# A nanobody against an AtuA-like ferredoxin-fold protein

The starting design is a nanobody (VHH) that sits across the strands of its target, an AtuA-like ferredoxin-fold domain-containing protein from Algoriphagus.

Target sequence: MKTKLSKIAHGRAGDKGNTLLLSLIPYDPLNFEKLVNYVTIERVKSHLHHQLKGEIKRFVLPELKAIQFICQDSLGTGVTTSIAMDTHGKSLSYALLEMEIEIN

Starting nanobody: ELQLVESGGGLVQAGGSLTVSCAASGRIDSDYGIGWSRQAPGKERELVAVIIAAVVIIYADTVKGRFTISRDNAKNTLYLQMNSLKPEDTAMYYCAAARADPYWLAYWGQGTQVTVSG

Computed backbone of the complex, before any changes:
């Protein structure tokens, strides 16, 4: 069954310094392993290739039923405020959630 | 390859404080999440606190404001300062680490017992 990631998971964006944090939390915890297996770094890079500039790391947190993507060095040059990072993070979380995923 | 050794557990009265430590045999850098989980008898293991990629700290709601996670990079040592301890904090406390993908292998210590008497 194909569906959009947004229909089976909650996505959040955050930042700390120059690092963007993208979180995926399934609405149904039973889908957690399917998300871990499907939403790989390679798929995230492919889906967001024109939006991400830096290295992506993925951490799997089974005890929280959460997946954390850490996107380092994501801001471009010339902006010294957090507004540019906040806008970039929100755009990435929305774009991530548009990914089509096949479960079952 | 990575070995984790906990220490500092013991018996403490309710309202008291205790620090547990986790010595790592290798360097813990931004490729790791490292933290503490606990398991009380008859309960599922639960996350207590974790530092992810050296920048993000997450606490369980049950310990937020009472527990503080920290690290000493020079000693490759992780600490959990536990204040205002309650009997329900009684558990085996495990240090755990995982590398970021693609090396998402998990490492666990043997655990250190914390017992809070009331």
């Amino acid at each position: 069954m194909k569906t959009k990631l947004s229909k089976i998971a909650h996505g959040r964006a955050g930042d700390k310094g120059n690092t963007l944090l993208l979180s995926l939390i399934p609405y149904d915890p039973l889908n957690f392993e399917k998300l871990v297996n499907y939403v790989t770094i390679e798929r995230v890079k492919s889906h967001l290739h024109h939006q991400l500039k830096g290295e992506i790391k993925r951490f799997v947190l089974p005890e929280l039923k959460a997946i954390q993507f850490i996107c380092q060095d994501s801001l471009g040059t010339g902006v010294t405020t957090s507004i540019a990072m906040d806008t970039h993070g929100k755009s990435l979380s929305y774009a991530l959630l548009e990914m089509e995923i096949e479960i079952n | 390859e990575l070995q984790l050794v906990e220490s500092g557990g013991g018996l403490v009265q309710a309202g008291g404080s205790l620090t547990v430590s986790c010595a790592a045999s290798g360097r813990i850098d931004s490729d790791y999440g490292i933290g503490w989980s606990r398991q009380a008898p008859g309960k599922e293991r639960e996350l207590v606190a974790v530092i992810i990629a050296a920048v993000v700290i997450i606490y369980a709601d049950t310990v937020k404001g009472r527990f503080t996670i920290s690290r000493d990079n020079a000693k490759n040592t992780l600490y959990l300062q536990m204040n205002s301890l309650k009997p329900e904090d009684t558990a085996m406390y495990y240090c755990a680490a995982a590398r970021a993908d693609p090396y998402w292998l998990a490492y666990w210590g043997q655990g250190t017992q914390v017992t809070v008497s009331g």

The nanobody's CDR1 holds target K57 through hydrogen bonds from S30 and a salt bridge from D31. In CDR2, I52, A53 and V56 cover a hydrophobic patch of target L21, F59, L61 and I70. In CDR3, A100 rests on target F59 and D101 pairs with target R58. Framework S37 and L47 meet the target helix carrying E63 and L64.

Every structure and outcome here is predicted by a model, with no binding measured. Numbering is sequential along each chain and follows no antibody scheme. Each trial changes the nanobody and is compared with the baseline, the best design so far.

## The loops over the target's strands

Trial 1 makes V55I in CDR2, and the modelled interaction gets stronger. Valine only grazes target K16, whereas isoleucine packs against it, probably because its extra carbon reaches the lysine's aliphatic stem. Framework R45 also gains a salt bridge with target E63. I55 joins the baseline.

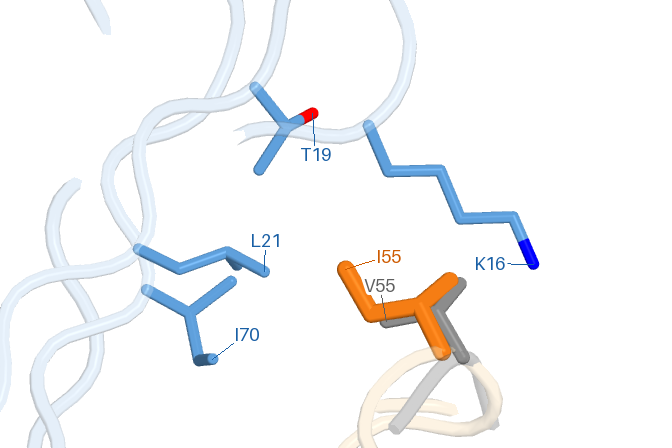
V55I beside target K16, T19, L21 and I70, with the old side chain gray, the new one orange and target residues blue. Only one of the repeated predictions is pictured each time, with dashes for its possible hydrogen bonds; the discussion ignores those that don't recur across predictions.

Trial 2 pairs A100Y with D101M in CDR3, and the modelled interaction gets much weaker. A100 had rested on target F59, while D101 held target R58 by a backbone hydrogen bond, packing and a salt bridge. The variant cannot be placed reliably. Crowding by tyrosine or loss of the charge could each be responsible, and neither change is kept.

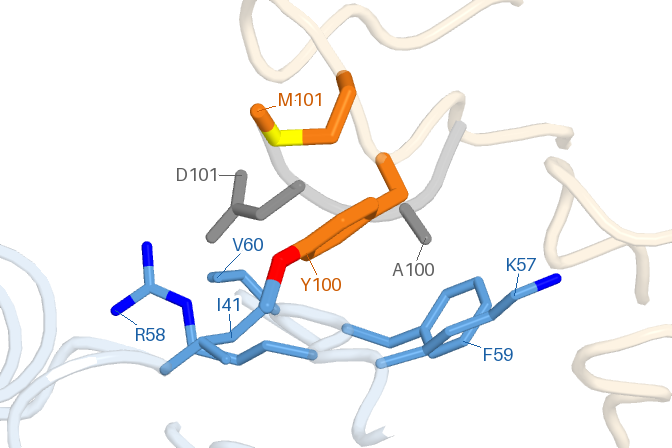
A100Y and D101M with target I41, R58 and F59.

In trial 3, G33F in CDR1 weakens the modelled interaction and is dropped. Glycine hardly meets target F59, while phenylalanine packs against target F59 and L61. The added contacts do not explain the loss, though the loop may need glycine's small size or flexibility.

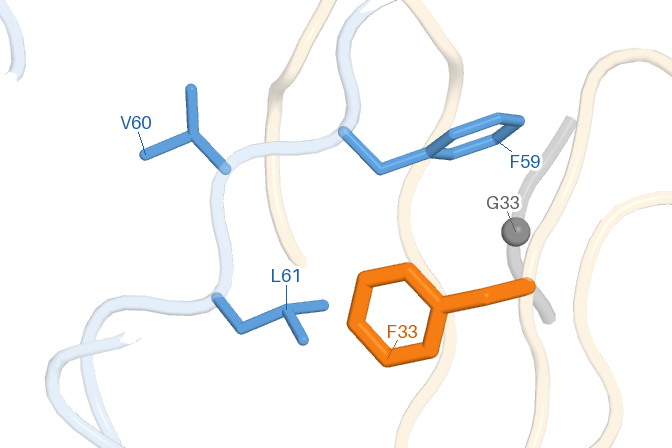
G33F near target F59, V60 and L61.

Trial 4 tries I55P in CDR2, giving a weaker modelled interaction. Isoleucine had lain against target K16, but proline's placement is uncertain. Its ring shortens the side chain's reach and constrains the backbone, either of which may matter. I55 stays.

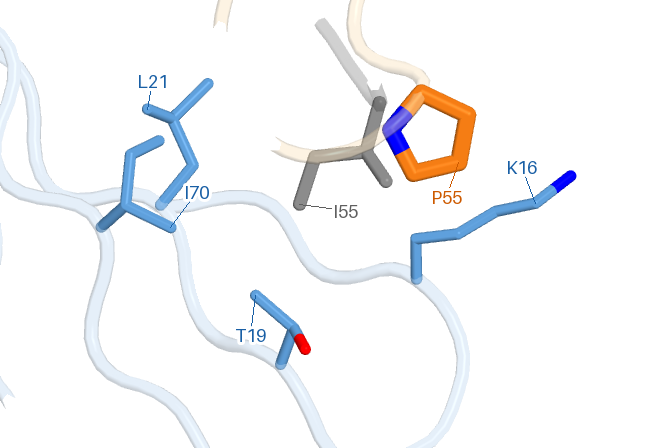
I55P with target K16, T19, L21 and I70.

With I52L in CDR2, trial 5 strengthens the modelled interaction and becomes the baseline. Leucine keeps isoleucine's contacts with target F59, L61 and Q68 and adds I70, suggesting that branching farther from the backbone fits this patch better. Binder V56 gains target I70 and binder I58 gains target Q68, although binder I55 stops packing against target K16.

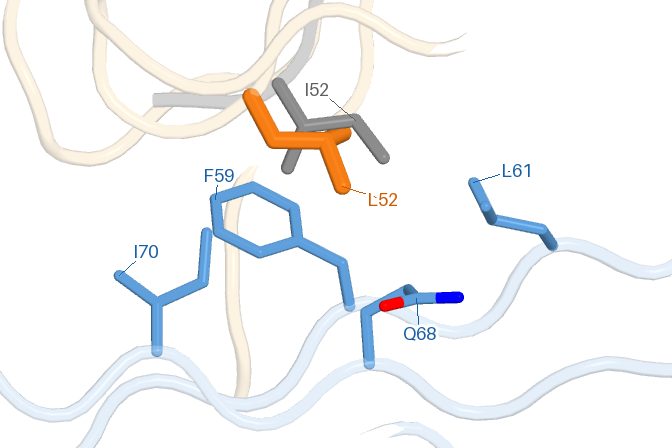
I52L among target F59, L61, Q68 and I70.

Trial 6 makes L52H, and the modelled interaction becomes far weaker. Leucine's packing against target F59, L61, Q68 and I70 gives way to an uncertain arrangement. A flat, polar histidine probably suits this largely nonpolar surface poorly. L52 remains.

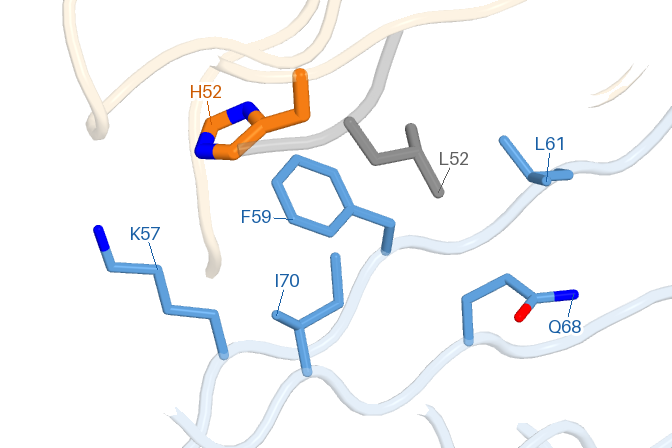
L52H, laid onto the earlier design's pose, with target F59, L61, Q68 and I70.

Trial 7 combines G33N in CDR1 with R99A in CDR3, for a much weaker modelled interaction. Both original residues only brush target F59, and the variant has no dependable pose, so the contacts leave the loss unexplained. Either residue might support loop shape. The baseline is unchanged.

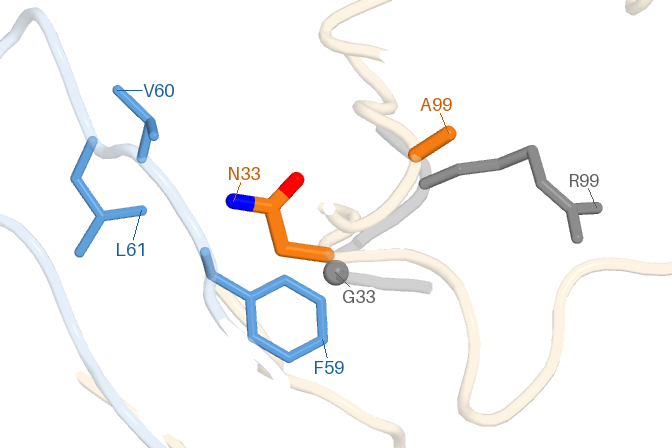
G33N and R99A near target F59, V60 and L61.

In trial 8, S30L in CDR1 and A53G in CDR2 weaken the modelled interaction and are set aside. L30 keeps the backbone hydrogen bond to target K57 but lacks serine's bonding hydroxyl. Without alanine's methyl, G53 no longer packs against target F59 and I70. Binder L52, I55 and I58 also lose target I70, T19 and Q68, respectively, suggesting a looser CDR2, though neither change is tested alone.

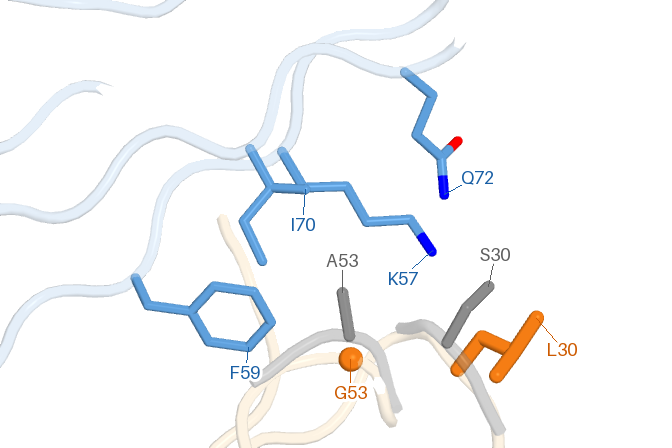
S30L and A53G with target K57, F59, I70 and Q72.

## The strand at target V60 and its surroundings

Trial 9 makes P102G in CDR3, and the modelled interaction gets stronger. Proline has no lasting target contact, while glycine forms a backbone-to-backbone hydrogen bond with target V60. Its flexibility and free amide NH plausibly let the loop align with the strand. Binder Y103 gains a hydrogen bond to target E33 and packing against target V36 and V60, while binder L52, D101 and W104 lose packing against target L61, R58 and V60, respectively. G102 is carried forward.

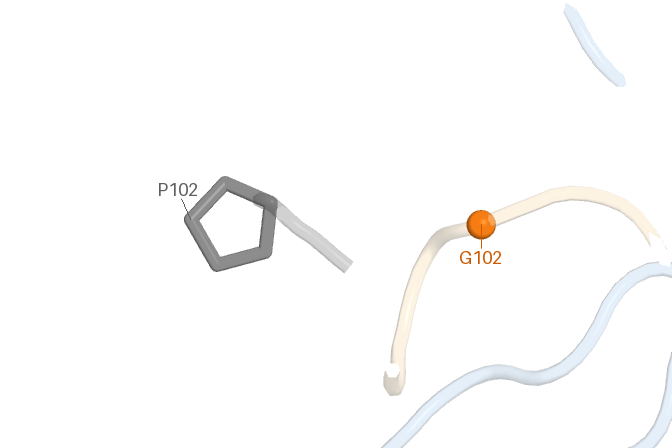
P102G, with the old binder laid onto the new pose and no target residue close enough to draw.

G102K, in trial 10, makes the modelled interaction weaker. The backbone bond to target V60 disappears and lysine finds no stable partner, though binder L52 regains target L61. Lysine also has an amide NH, so glycine's advantage probably lies in its size or backbone freedom. G102 stays.

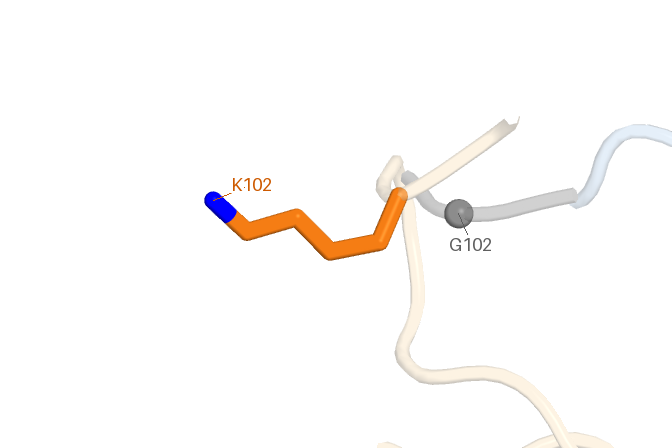
G102K, with no target residue near enough to show.

Trial 11 tries L52V in CDR2, and the modelled interaction weakens. Valine keeps target F59 and I70 but loses Q68, presumably because it is too short. In CDR3, A100 loses target K57 and G102 loses its bond to target V60, hinting that the loops depend on each other for their seating. Leucine is retained.

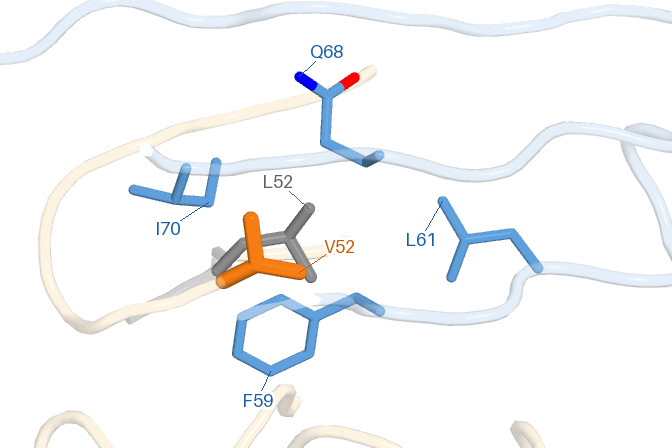
L52V among target F59, L61, Q68 and I70.

Trial 12 joins I58D in CDR2 to Y103I in CDR3, and the modelled interaction weakens sharply. Aspartate scarcely reaches target Q68, where isoleucine had packed. Tyrosine's hydrogen bond to target E33 and packing against target E33, V36, V60 and P62 all go, with no steady replacement from I103. Lost nonpolar contact at either site, or the missing hydroxyl, could contribute. Both changes are dropped.

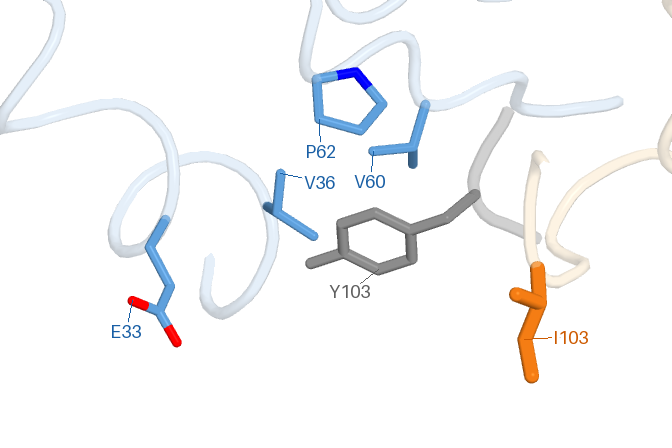
Y103I with target E33, V36, V60 and P62.

In trial 13, D31L and Y32F in CDR1 give a weaker modelled interaction, so the baseline stands. Leucine cannot make aspartate's salt bridge with target K57, while either ring at binder position 32 just skims target F59. Binder S30 loses its bonds to target K57, and binder G102 its bond to target V60. The missing charge is a plausible cause, but Y32F cannot be excluded.

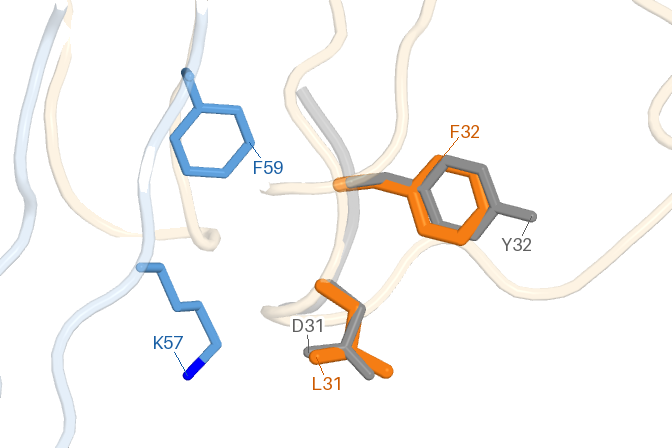
D31L and Y32F beside target K57 and F59.

## The helix at target E63 and the neighbouring strands

Trial 14 combines A98G and L105P in CDR3, and the modelled interaction grows stronger. Binder position 98 stays marginal to target F59, while proline packs against target E63, which leucine only grazed. Binder D101 trades its salt bridge with target R58 for a hydrogen bond to that residue's backbone. Binder L52 loses target I70, and binder Y103 loses target V36. A flexible glycine and a rigid proline may reshape the loop, but their effects cannot be separated. Both enter the baseline.

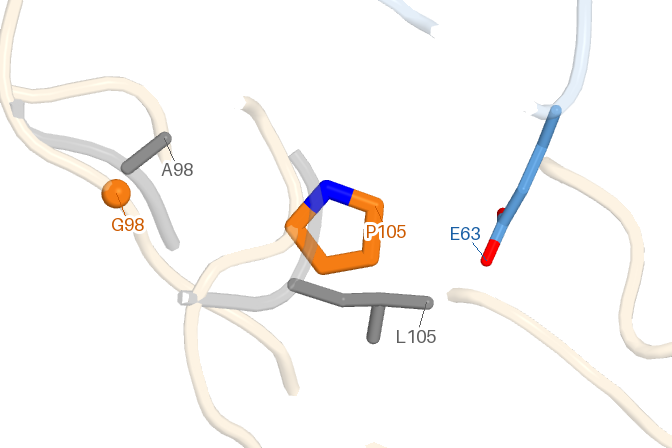
L105P and A98G with target E63.

Trial 15 makes S30T in CDR1 and V56I in CDR2, leaving the modelled interaction about the same. Threonine retains a hydroxyl and the bonds to target K57, and isoleucine covers target L21 and I70 as valine does. Binder L52 regains target I70. These conservative changes appear tolerated but are not adopted.

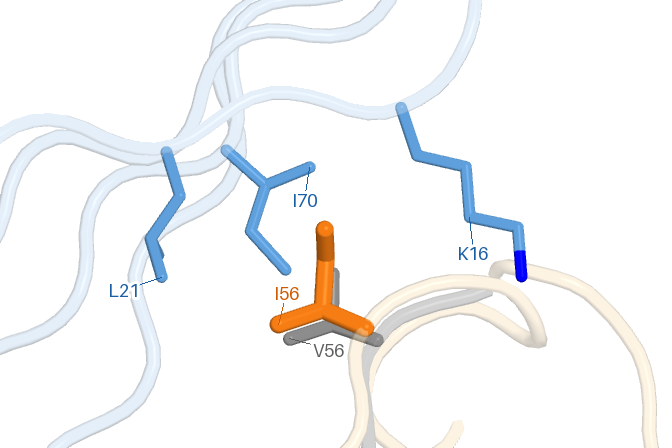
V56I near target K16, L21 and I70.

With Y103A and P105H in CDR3, trial 16 weakens the modelled interaction. Alanine loses tyrosine's hydrogen bond to target E33 and most contact with target V60 and P62. Histidine replaces proline's packing against target E63 with a hydrogen bond and leans on target P62. Among other shifts, framework contacts with target E63 rearrange, binder D101 regains its salt bridge, and binder D31 nears the like-charged target E55. The new contacts may not offset the missing ring, although neither change is isolated. The baseline holds.

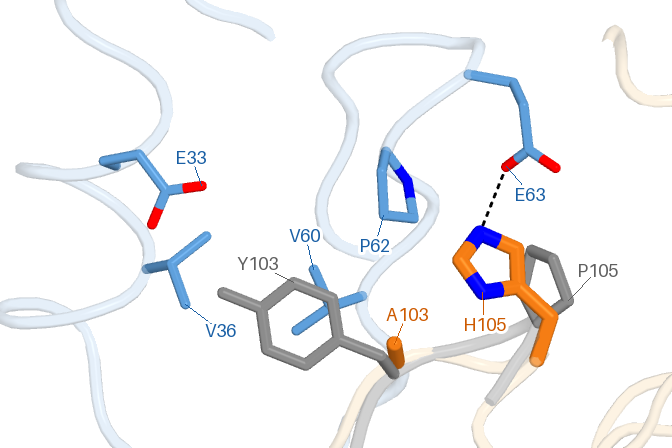
Y103A and P105H with target E33, V60, P62 and E63.

After S30A in CDR1, trial 17 shows an essentially unchanged modelled interaction. The side-chain hydrogen bond to target K57 goes while the backbone one persists, so the hydroxyl seems dispensable. The baseline keeps S30.

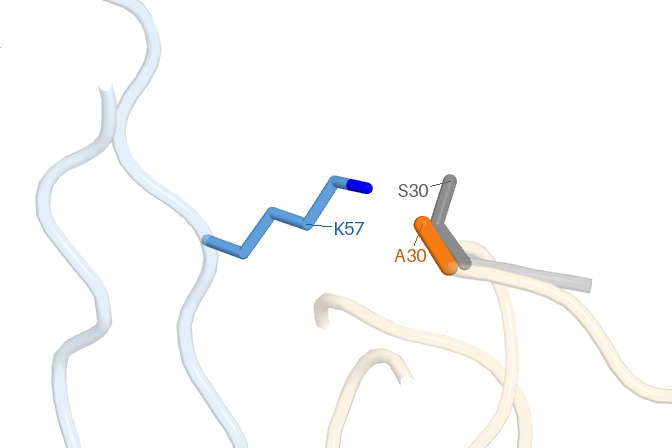
S30A beside target K57.

Trial 18 pairs L52R with I58W in CDR2, and the modelled interaction gets far weaker. Leucine had covered target F59, L61 and Q68, with isoleucine also against Q68, and the variant finds no trustworthy placement. A charge on the hydrophobic patch or tryptophan's bulk could be responsible. Neither is kept.

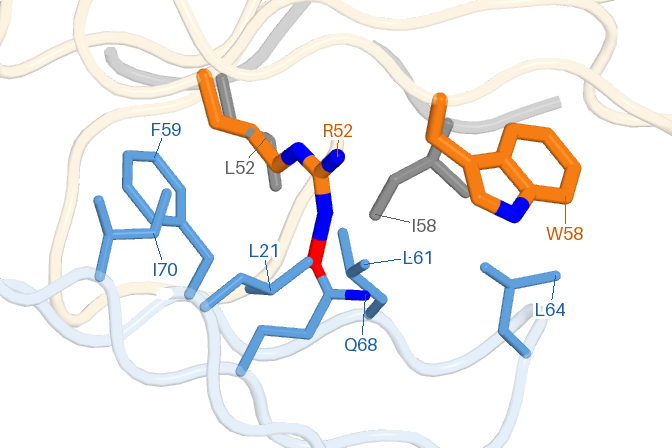
L52R and I58W with target F59, L61, Q68 and I70.

## The whole interface

The best design of the series comes from trial 14 and carries I52L, V55I, A98G, P102G and L105P. Its modelled interaction is much stronger than the starting design's, and its interface is predicted with confidence.

Final nanobody: ELQLVESGGGLVQAGGSLTVSCAASGRIDSDYGIGWSRQAPGKERELVAVILAAIVIIYADTVKGRFTISRDNAKNTLYLQMNSLKPEDTAMYYCAAGRADGYWPAYWGQGTQVTVSG

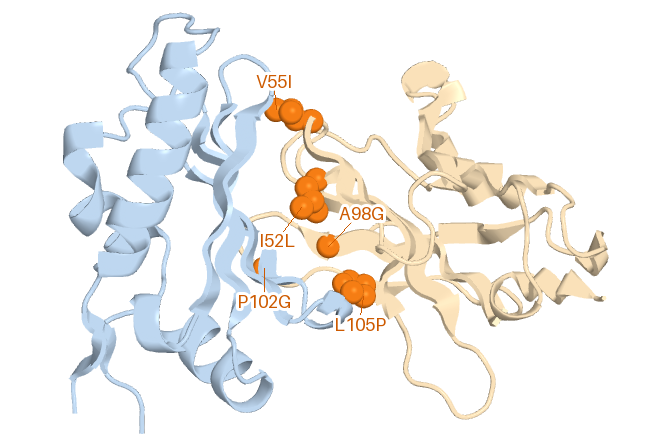
The final complex, with the target pale blue, the binder pale orange and side chains that differ from the start as orange spheres.

The predictions favor aliphatic CDR2 side chains over the target's strands. Leucine is the best residue tried at binder position 52, against target F59, L61 and Q68, with A53 and I58 alongside. Isoleucine suits binder position 55 beside target K16, and valine or isoleucine serves at 56.

In CDR3, they favor backbone pairing of D101, G102 and W104 with target R58 and V60, with glycine preferred at 102. The best design also has Y103 reaching target E33, and P105, introduced together with G98, against target E63. In CDR1, they favor keeping G33 and probably an acidic residue at 31 facing target K57, while position 30 accepts serine, threonine or alanine.

The predictions disfavor a polar or shorter residue at binder position 52, proline at 55, proline or lysine at 102, and phenylalanine at 33. On the less certain evidence of paired changes, they also argue against charge or bulk at binder position 58, replacing A100 and D101 with larger residues, and removing the tyrosine at 103.